Engineer: The target is the PTS sugar transporter subunit IIA from Lactobacillus: MKILITTHGNMAKGIYSSYQMLAGSNNQIKYLGLSPDDTGQFKKELAHIIDQETNDLLILCDIKGGSPYNECFAKYLQNPQKIRVVAGLNLPMLLEVGLSLTSKPSLDEITDLAEKFGKEGVCVAKETADTNQDIEF

The starting binder is: MSDRNRREIEHLQELVEVLAEYRRLARASGGEEAFIYRTHFNVHFGHFARSHKAVRERVLAPGKDDEGFREALRLLREAGEAALRARQ

Predicted starting complex, target first:
Amino acid sequence: MKILITTHGNMAKGIYSSYQMLAGSNNQIKYLGLSPDDTGQFKKELAHIIDQETNDLLILCDIKGGSPYNECFAKYLQNPQKIRVVAGLNLPMLLEVGLSLTSKPSLDEITDLAEKFGKEGVCVAKETADTNQDIEF
Amino acid sequence: MSDRNRREIEHLQELVEVLAEYRRLARASGGEEAFIYRTHFNVHFGHFARSHKAVRERVLAPGKDDEGFREALRLLREAGEAALRARQ
Repeated sequence: MKILITTHGNMAKGIYSSYQMLAGSNNQIKYLGLSPDDTGQFKKELAHIIDQETNDLLILCDIKGGSPYNECFAKYLQNPQKIRVVAGLNLPMLLEVGLSLTSKPSLDEITDLAEKFGKEGVCVAKETADTNQDIEF
Repeated sequence: MSDRNRREIEHLQELVEVLAEYRRLARASGGEEAFIYRTHFNVHFGHFARSHKAVRERVLAPGKDDEGFREALRLLREAGEAALRARQ
């Protein structure tokens, strides 16, 4: 399984850089940002990356309804057994799905993780924050 | 044991090895390198803990009749103990 990050502008490169800083490099993760100067080249390059991918592909987009999302949704409709698209990318989402790749999850399993941890990763700071994770038996 | 539980327990076992390696690298390094390896350790440990909890909750869920649930619990305990040792 592979992950493709595609966003407006440099967000895709930047969020992967933050992933690397926190978790180390992951060669199963690729990224492509939309430049405002050449939307035609972006579309061609995105299609090339998706069409050449033989593994199951989880696609993470910045926002629903943007050009990256719409192009990837069209690819999902053409190949719904190999492709999943998630919008609302944040760093907690990317961290959890990237670190989960070695468990060899199904597309549905990793998509559920992306949604769950993307949502859980957005929180208001509170005094009673759990500062340590312990393992219970 | 279900195929999902087996895959996820194997992932936890692999993560224990990753945790041990980042701990070793942090101890063998100084300054900024040691900080980077400790950061990687802490992030992977957080992922381990969340994944371990998720598997354990699924194994212990009421009405789940998972073949080999006792083996799953034993393997979960062993992986958890190894991860805690790697943190020390």

Analyst: All structures and binding changes here come from computational predictions, not measurements.

Engineer: The first round is Arg56Ser, on the binder's second helix. Arg56 rests against target Phe137 and hydrogen-bonds to its backbone. What happens?

Analyst: Predicted affinity decreases sharply, and the variant has no reliable placement on the target. Serine is probably too short to reach that backbone. The starting design remains the reference for comparison.

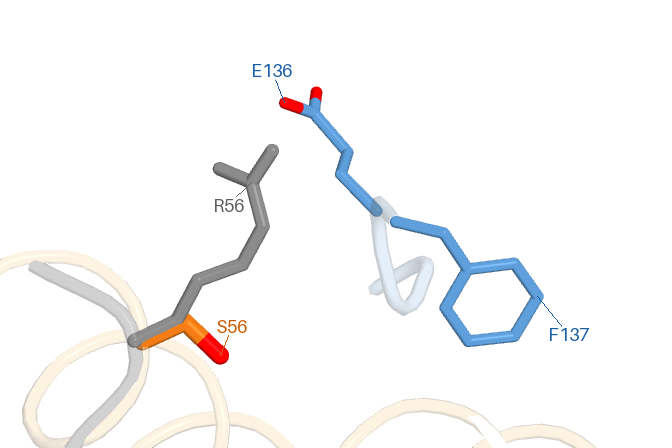
Arg56Ser is overlaid on the reference pose near target Glu136 and Phe137, with the old side chain gray, the new one orange and target residues blue. The close-ups each come from a single predicted structure, whose polar contacts are dashed; some don't hold up in repeat predictions, and the text doesn't count them.

Engineer: What about Thr39Trp with Ala49Gln, on the same helix? Thr39 touches target Leu22, and Ala49 touches target Gln133.

Analyst: The predicted effect is strongly negative. No dependable binding arrangement emerges. The larger side chains may crowd the interface, but neither can be blamed individually.

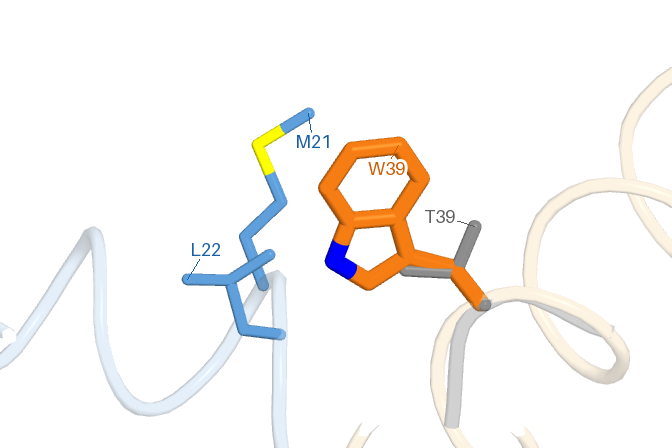
Thr39Trp is overlaid on the reference pose beside target Met21 and Leu22.

Engineer: His40, also on the binder's second helix, hydrogen-bonds to the target's Leu22 backbone and lies against its Ala23 and Gly24. How does His40Arg fare?

Analyst: It is expected to be a much weaker binder. Its position on the target is uncertain, so contacts offer no explanation.

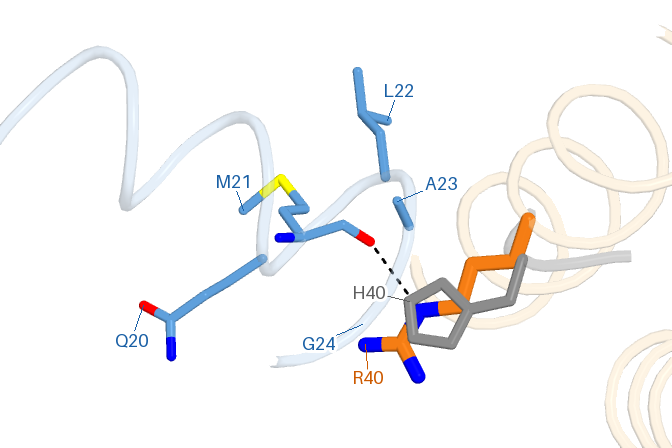
His40Arg is shown with target residues Gln20 through Gly24.

Engineer: Next, Arg7Gly accompanies Thr39Trp, at the contact with target Leu22. Arg7, on the first helix, forms a salt bridge with target Glu109 and a hydrogen bond to the target's Lys104 backbone.

Analyst: Predicted binding is greatly reduced, with no convincing docked structure. Glycine gives up the charge and may loosen the helix, though the tryptophan could also contribute.

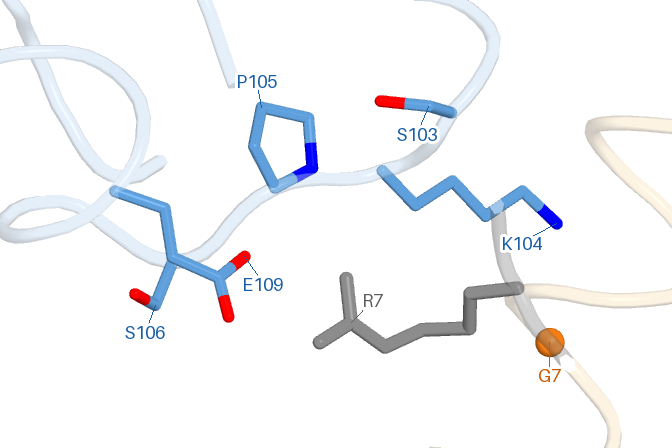
Arg7Gly is overlaid on the reference pose near target Lys104 and Glu109.

Engineer: And Glu14Asp? Glu14, on the binder's first helix, only grazes target Thr102.

Analyst: This is expected to reduce affinity substantially. The binder finds no clear placement, which such a marginal contact does not explain. Aspartate's poor helix propensity is one possible cause.

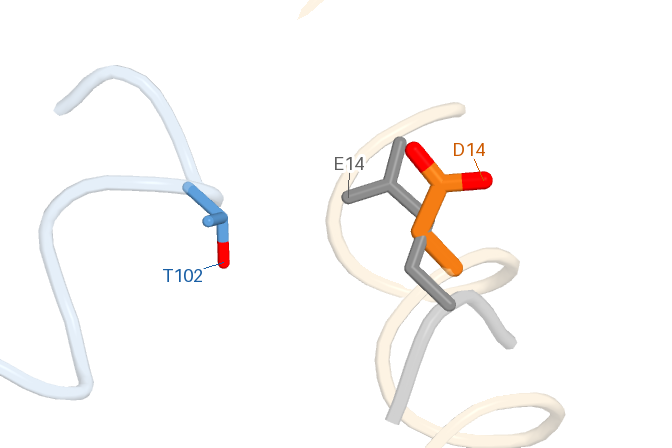
Glu14Asp is overlaid on the reference pose beside target Thr102.

Engineer: What does Arg7Met do alone, replacing the arginine that engages target Glu109 and Lys104?

Analyst: Predicted affinity decreases steeply, again without a trustworthy pose. Methionine is long and suits helices, so the likely loss is arginine's charge and hydrogen bonding. The reference is still the starting design.

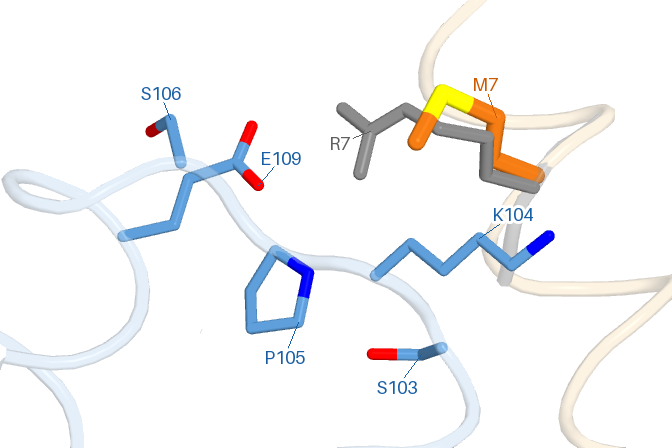
Arg7Met is overlaid on the reference pose near target Lys104 and Glu109.

Engineer: On the binder's second helix, His52 sits against target Ile135. What comes of His52Phe?

Analyst: Predicted binding is improved. Phe52 keeps target Ile135 and also reaches target Phe137, while binder Arg50 settles against target Glu96. A nonpolar ring probably suits the hydrophobic Ile135 and Phe137 better than polar histidine does. This becomes the reference.

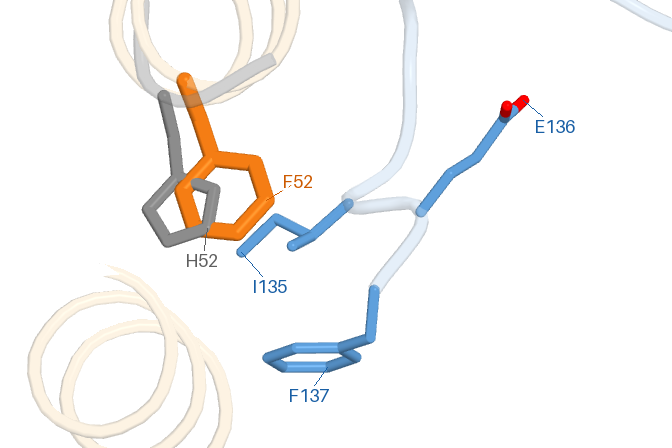
His52Phe is shown with target Ile135, Glu136 and Phe137.

Engineer: His40Arg now comes up on this reference, where His40 hydrogen-bonds to the target's Met21 backbone and touches its Leu22 and Ala23. What is the result?

Analyst: Here the predicted effect is positive. Arg40 hydrogen-bonds to the backbone of target Gln20 and Met21, plausibly because its long side chain brings donors to the carbonyls. Binder Thr39 loses target Leu22, and binder His47 loses its bond to the target's Leu99 backbone. Given the opposite outcome earlier, the benefit seems to depend on Phe52, perhaps through a shift in how the helix sits. The reference now carries both substitutions.

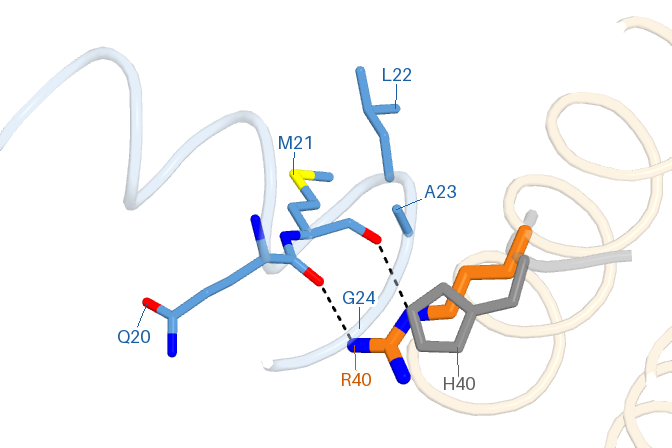
His40Arg is shown beside target Gln20, Met21, Leu22, Ala23 and Gly24.

Engineer: How about His11Asn? His11, on the binder's first helix, hydrogen-bonds to target Thr102 and leans on target Ser103.

Analyst: The variant is expected to be a far weaker binder. Asn11 keeps both partners, but binder Arg7 loses its bonds to target Lys104 and Glu109, and binder Arg4 no longer lies against Glu109. Binder Arg40 and His47 gain contacts with target Ala23 and Leu99, respectively, apparently without compensating. Histidine may help position the first helix for its charged contacts.

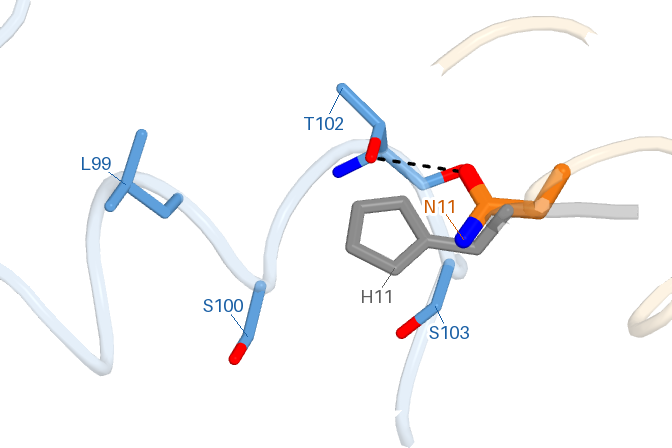
His11Asn is shown with target Leu99, Ser100, Thr102 and Ser103.

Engineer: On the binder's third helix, Arg77 lies against target Phe137. What does Arg77Lys do?

Analyst: Predicted binding is essentially unchanged. Lysine only brushes Phe137, suggesting that this contact contributes little. The reference keeps Arg77.

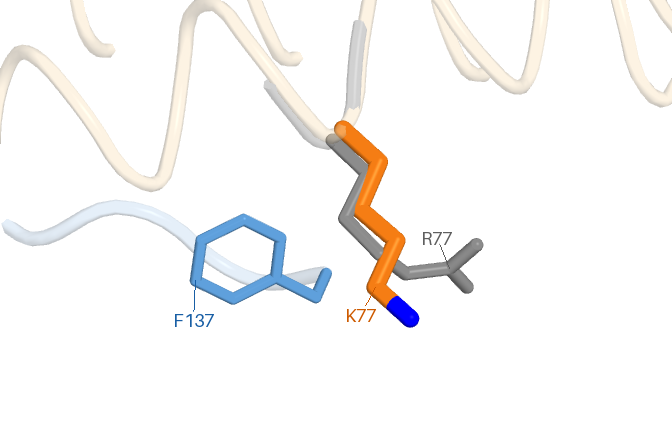
Arg77Lys is shown beside target Phe137.

Engineer: And Arg50Met? On the second helix, Arg50 presses against target Glu96 and Phe117, forming a salt bridge with the glutamate.

Analyst: Predicted affinity decreases markedly. Methionine retains Phe117 but loses Glu96. It appears to stand in for arginine's hydrocarbon stem but not its charged tip, and is not kept.

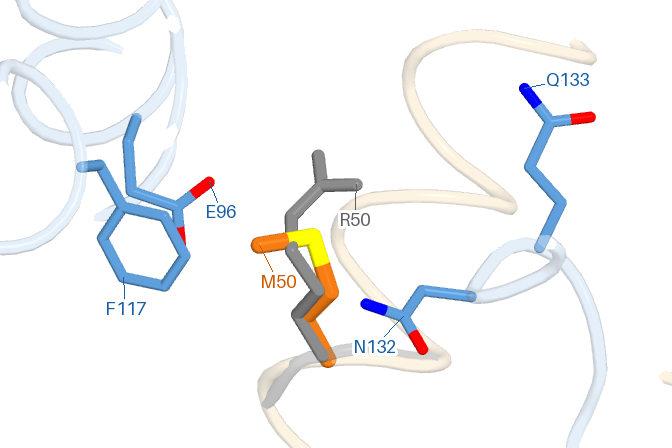
Arg50Met is shown with target Glu96 and Phe117.

Engineer: Glu14Ala returns to the binder's glancing contact with target Thr102. How does it compare?

Analyst: The predicted effect is about neutral, so the reference stands. Ala14 makes no lasting target contact, implying that glutamate is dispensable. Since alanine favors helices, this fits the idea that aspartate disturbs the helix.

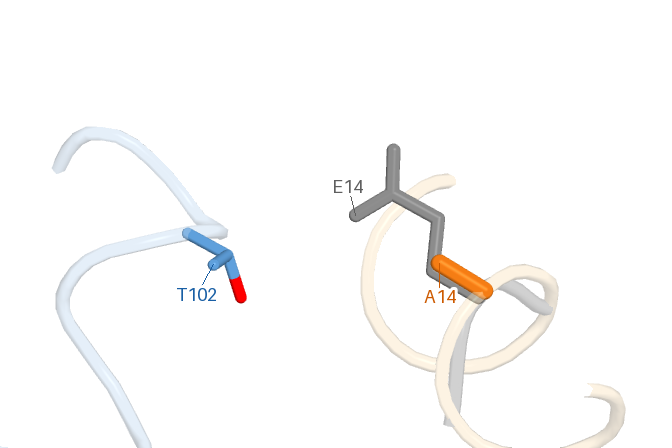
Glu14Ala is shown beside target Thr102.

Engineer: This round pairs Arg7Glu with Leu84Phe. In the reference, Arg7 bonds to the backbone of target Ser103 and Lys104 and bridges to target Glu109. Leu84, on the third helix, nestles against target Ile135 and Phe137.

Analyst: Together they are expected to reduce affinity greatly. Glu7 only skims Ser103 and Lys104, Phe84 has no persistent target contact, and binder Arg56 loses Phe137. Some contacts form elsewhere, including a bond from binder Arg4 to the Ser103 backbone. Repulsion from Glu109 and a poor fit for the larger ring are both plausible, but their effects cannot be separated.

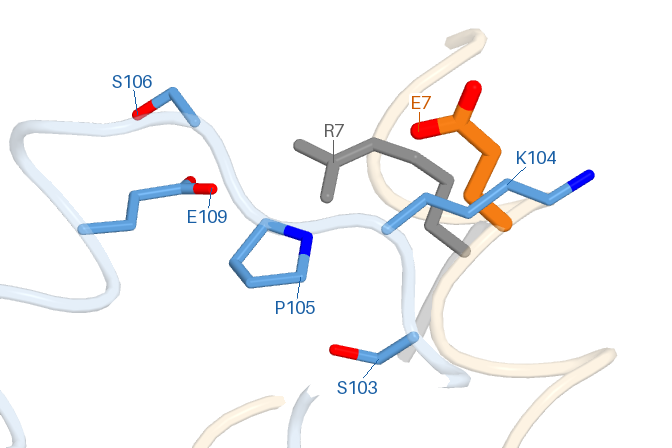
Arg7Glu is shown with target Ser103, Lys104 and Glu109.

Engineer: What about Arg50Leu, at the binder position that meets target Glu96 and Phe117?

Analyst: Predicted binding is reduced. Like methionine, leucine holds Phe117 and gives up Glu96, again pointing to the salt bridge. The contacts do not explain why its penalty is smaller.

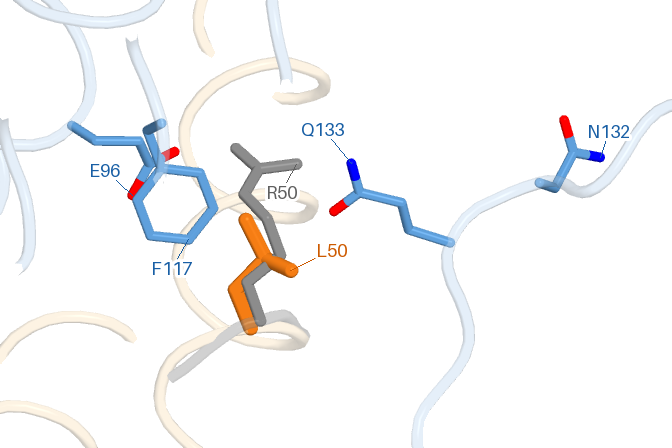
Arg50Leu is shown with target Glu96 and Phe117.

Engineer: And Arg77Val, where the binder's arginine touches target Phe137?

Analyst: Predicted affinity stays about level. Valine still touches Phe137, while binder Arg56 leaves that residue and bonds to the backbone of target Glu136. Position 77 seems tolerant, and the new bond may offset the lost one. The reference does not change.

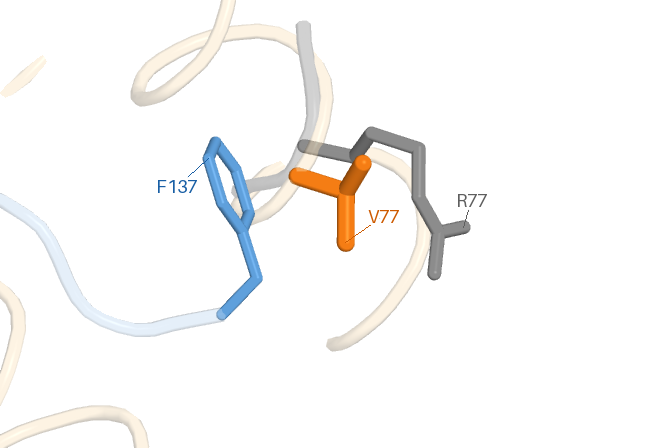
Arg77Val is shown beside target Phe137.

Engineer: Next come Glu14Tyr and Ser51Val together. Glu14 just reaches target Thr102, and Ser51, on the binder's second helix, has no consistent target contact.

Analyst: The pair is expected to enhance affinity. Tyr14 lies against Thr102, while Val51 still has no regular partner on the target. The ring may add contact area, or valine may help the binder's internal packing, but neither is tested alone. Both enter the reference.

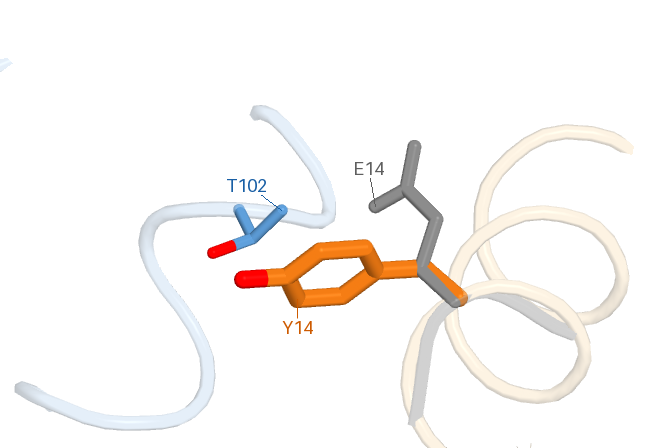
Glu14Tyr is shown beside target Thr102.

Engineer: What does Arg40Met do? Binder Arg40 now touches target Leu22 as well as bonding to the backbone of target Gln20 and Met21.

Analyst: The predicted effect is negative. Methionine keeps Leu22 but cannot donate those hydrogen bonds, which probably explains the decline. Binder Arg7 gains a bond to the target's Ser103 backbone and binder Val43 reaches target Leu95, apparently too little to compensate. Arg40 stays.

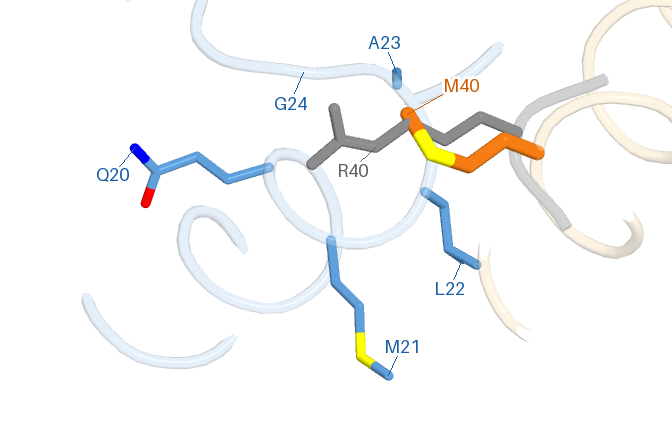
Arg40Met is shown with target residues Gln20 through Gly24.

Engineer: Which design is best overall?

Analyst: The one carrying Glu14Tyr, His40Arg, Ser51Val and His52Phe. It has a confidently modelled interface and is expected to be a much stronger binder than the start. Its sequence is: MSDRNRREIEHLQYLVEVLAEYRRLARASGGEEAFIYRTRFNVHFGHFARVFKAVRERVLAPGKDDEGFREALRLLREAGEAALRARQ

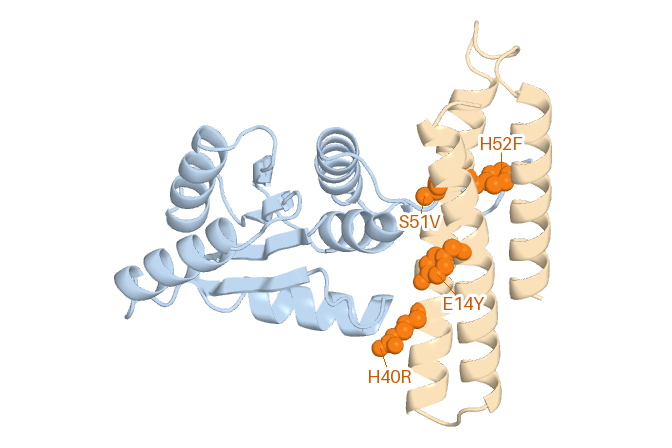
The whole complex is shown with the target pale blue, the binder pale orange and the side chains that differ from the start as orange spheres.

Engineer: So what does this target want from a binder?

Analyst: The predictions favor hydrophobic side chains around target Ile135 and Phe137, supplied by binder Phe45, Phe48, Phe52 and Leu84, with the clearest evidence for Phe52. They favor positive charges facing the target's acids: binder Arg7 at Glu109 and binder Arg50 at Glu96. Binder Arg4 and Arg87 also form salt bridges, to target Glu109 and Asp134, though neither is varied here.

Long hydrogen-bond donors appear to suit the target's exposed backbone, with binder Arg56 near Phe137 and, once Phe52 is present, binder Arg40 at Gln20 and Met21. Near target Thr102, the predictions favor binder His11, along with Tyr14 when paired with Val51. Binder position 77 tolerates lysine or valine.

In the binder, they argue against removing the arginines at 7, 40, 50 or 56, and against Asn11 or Asp14. Trp39, Gln49 and Phe84 are suspect, although each appears only alongside another substitution.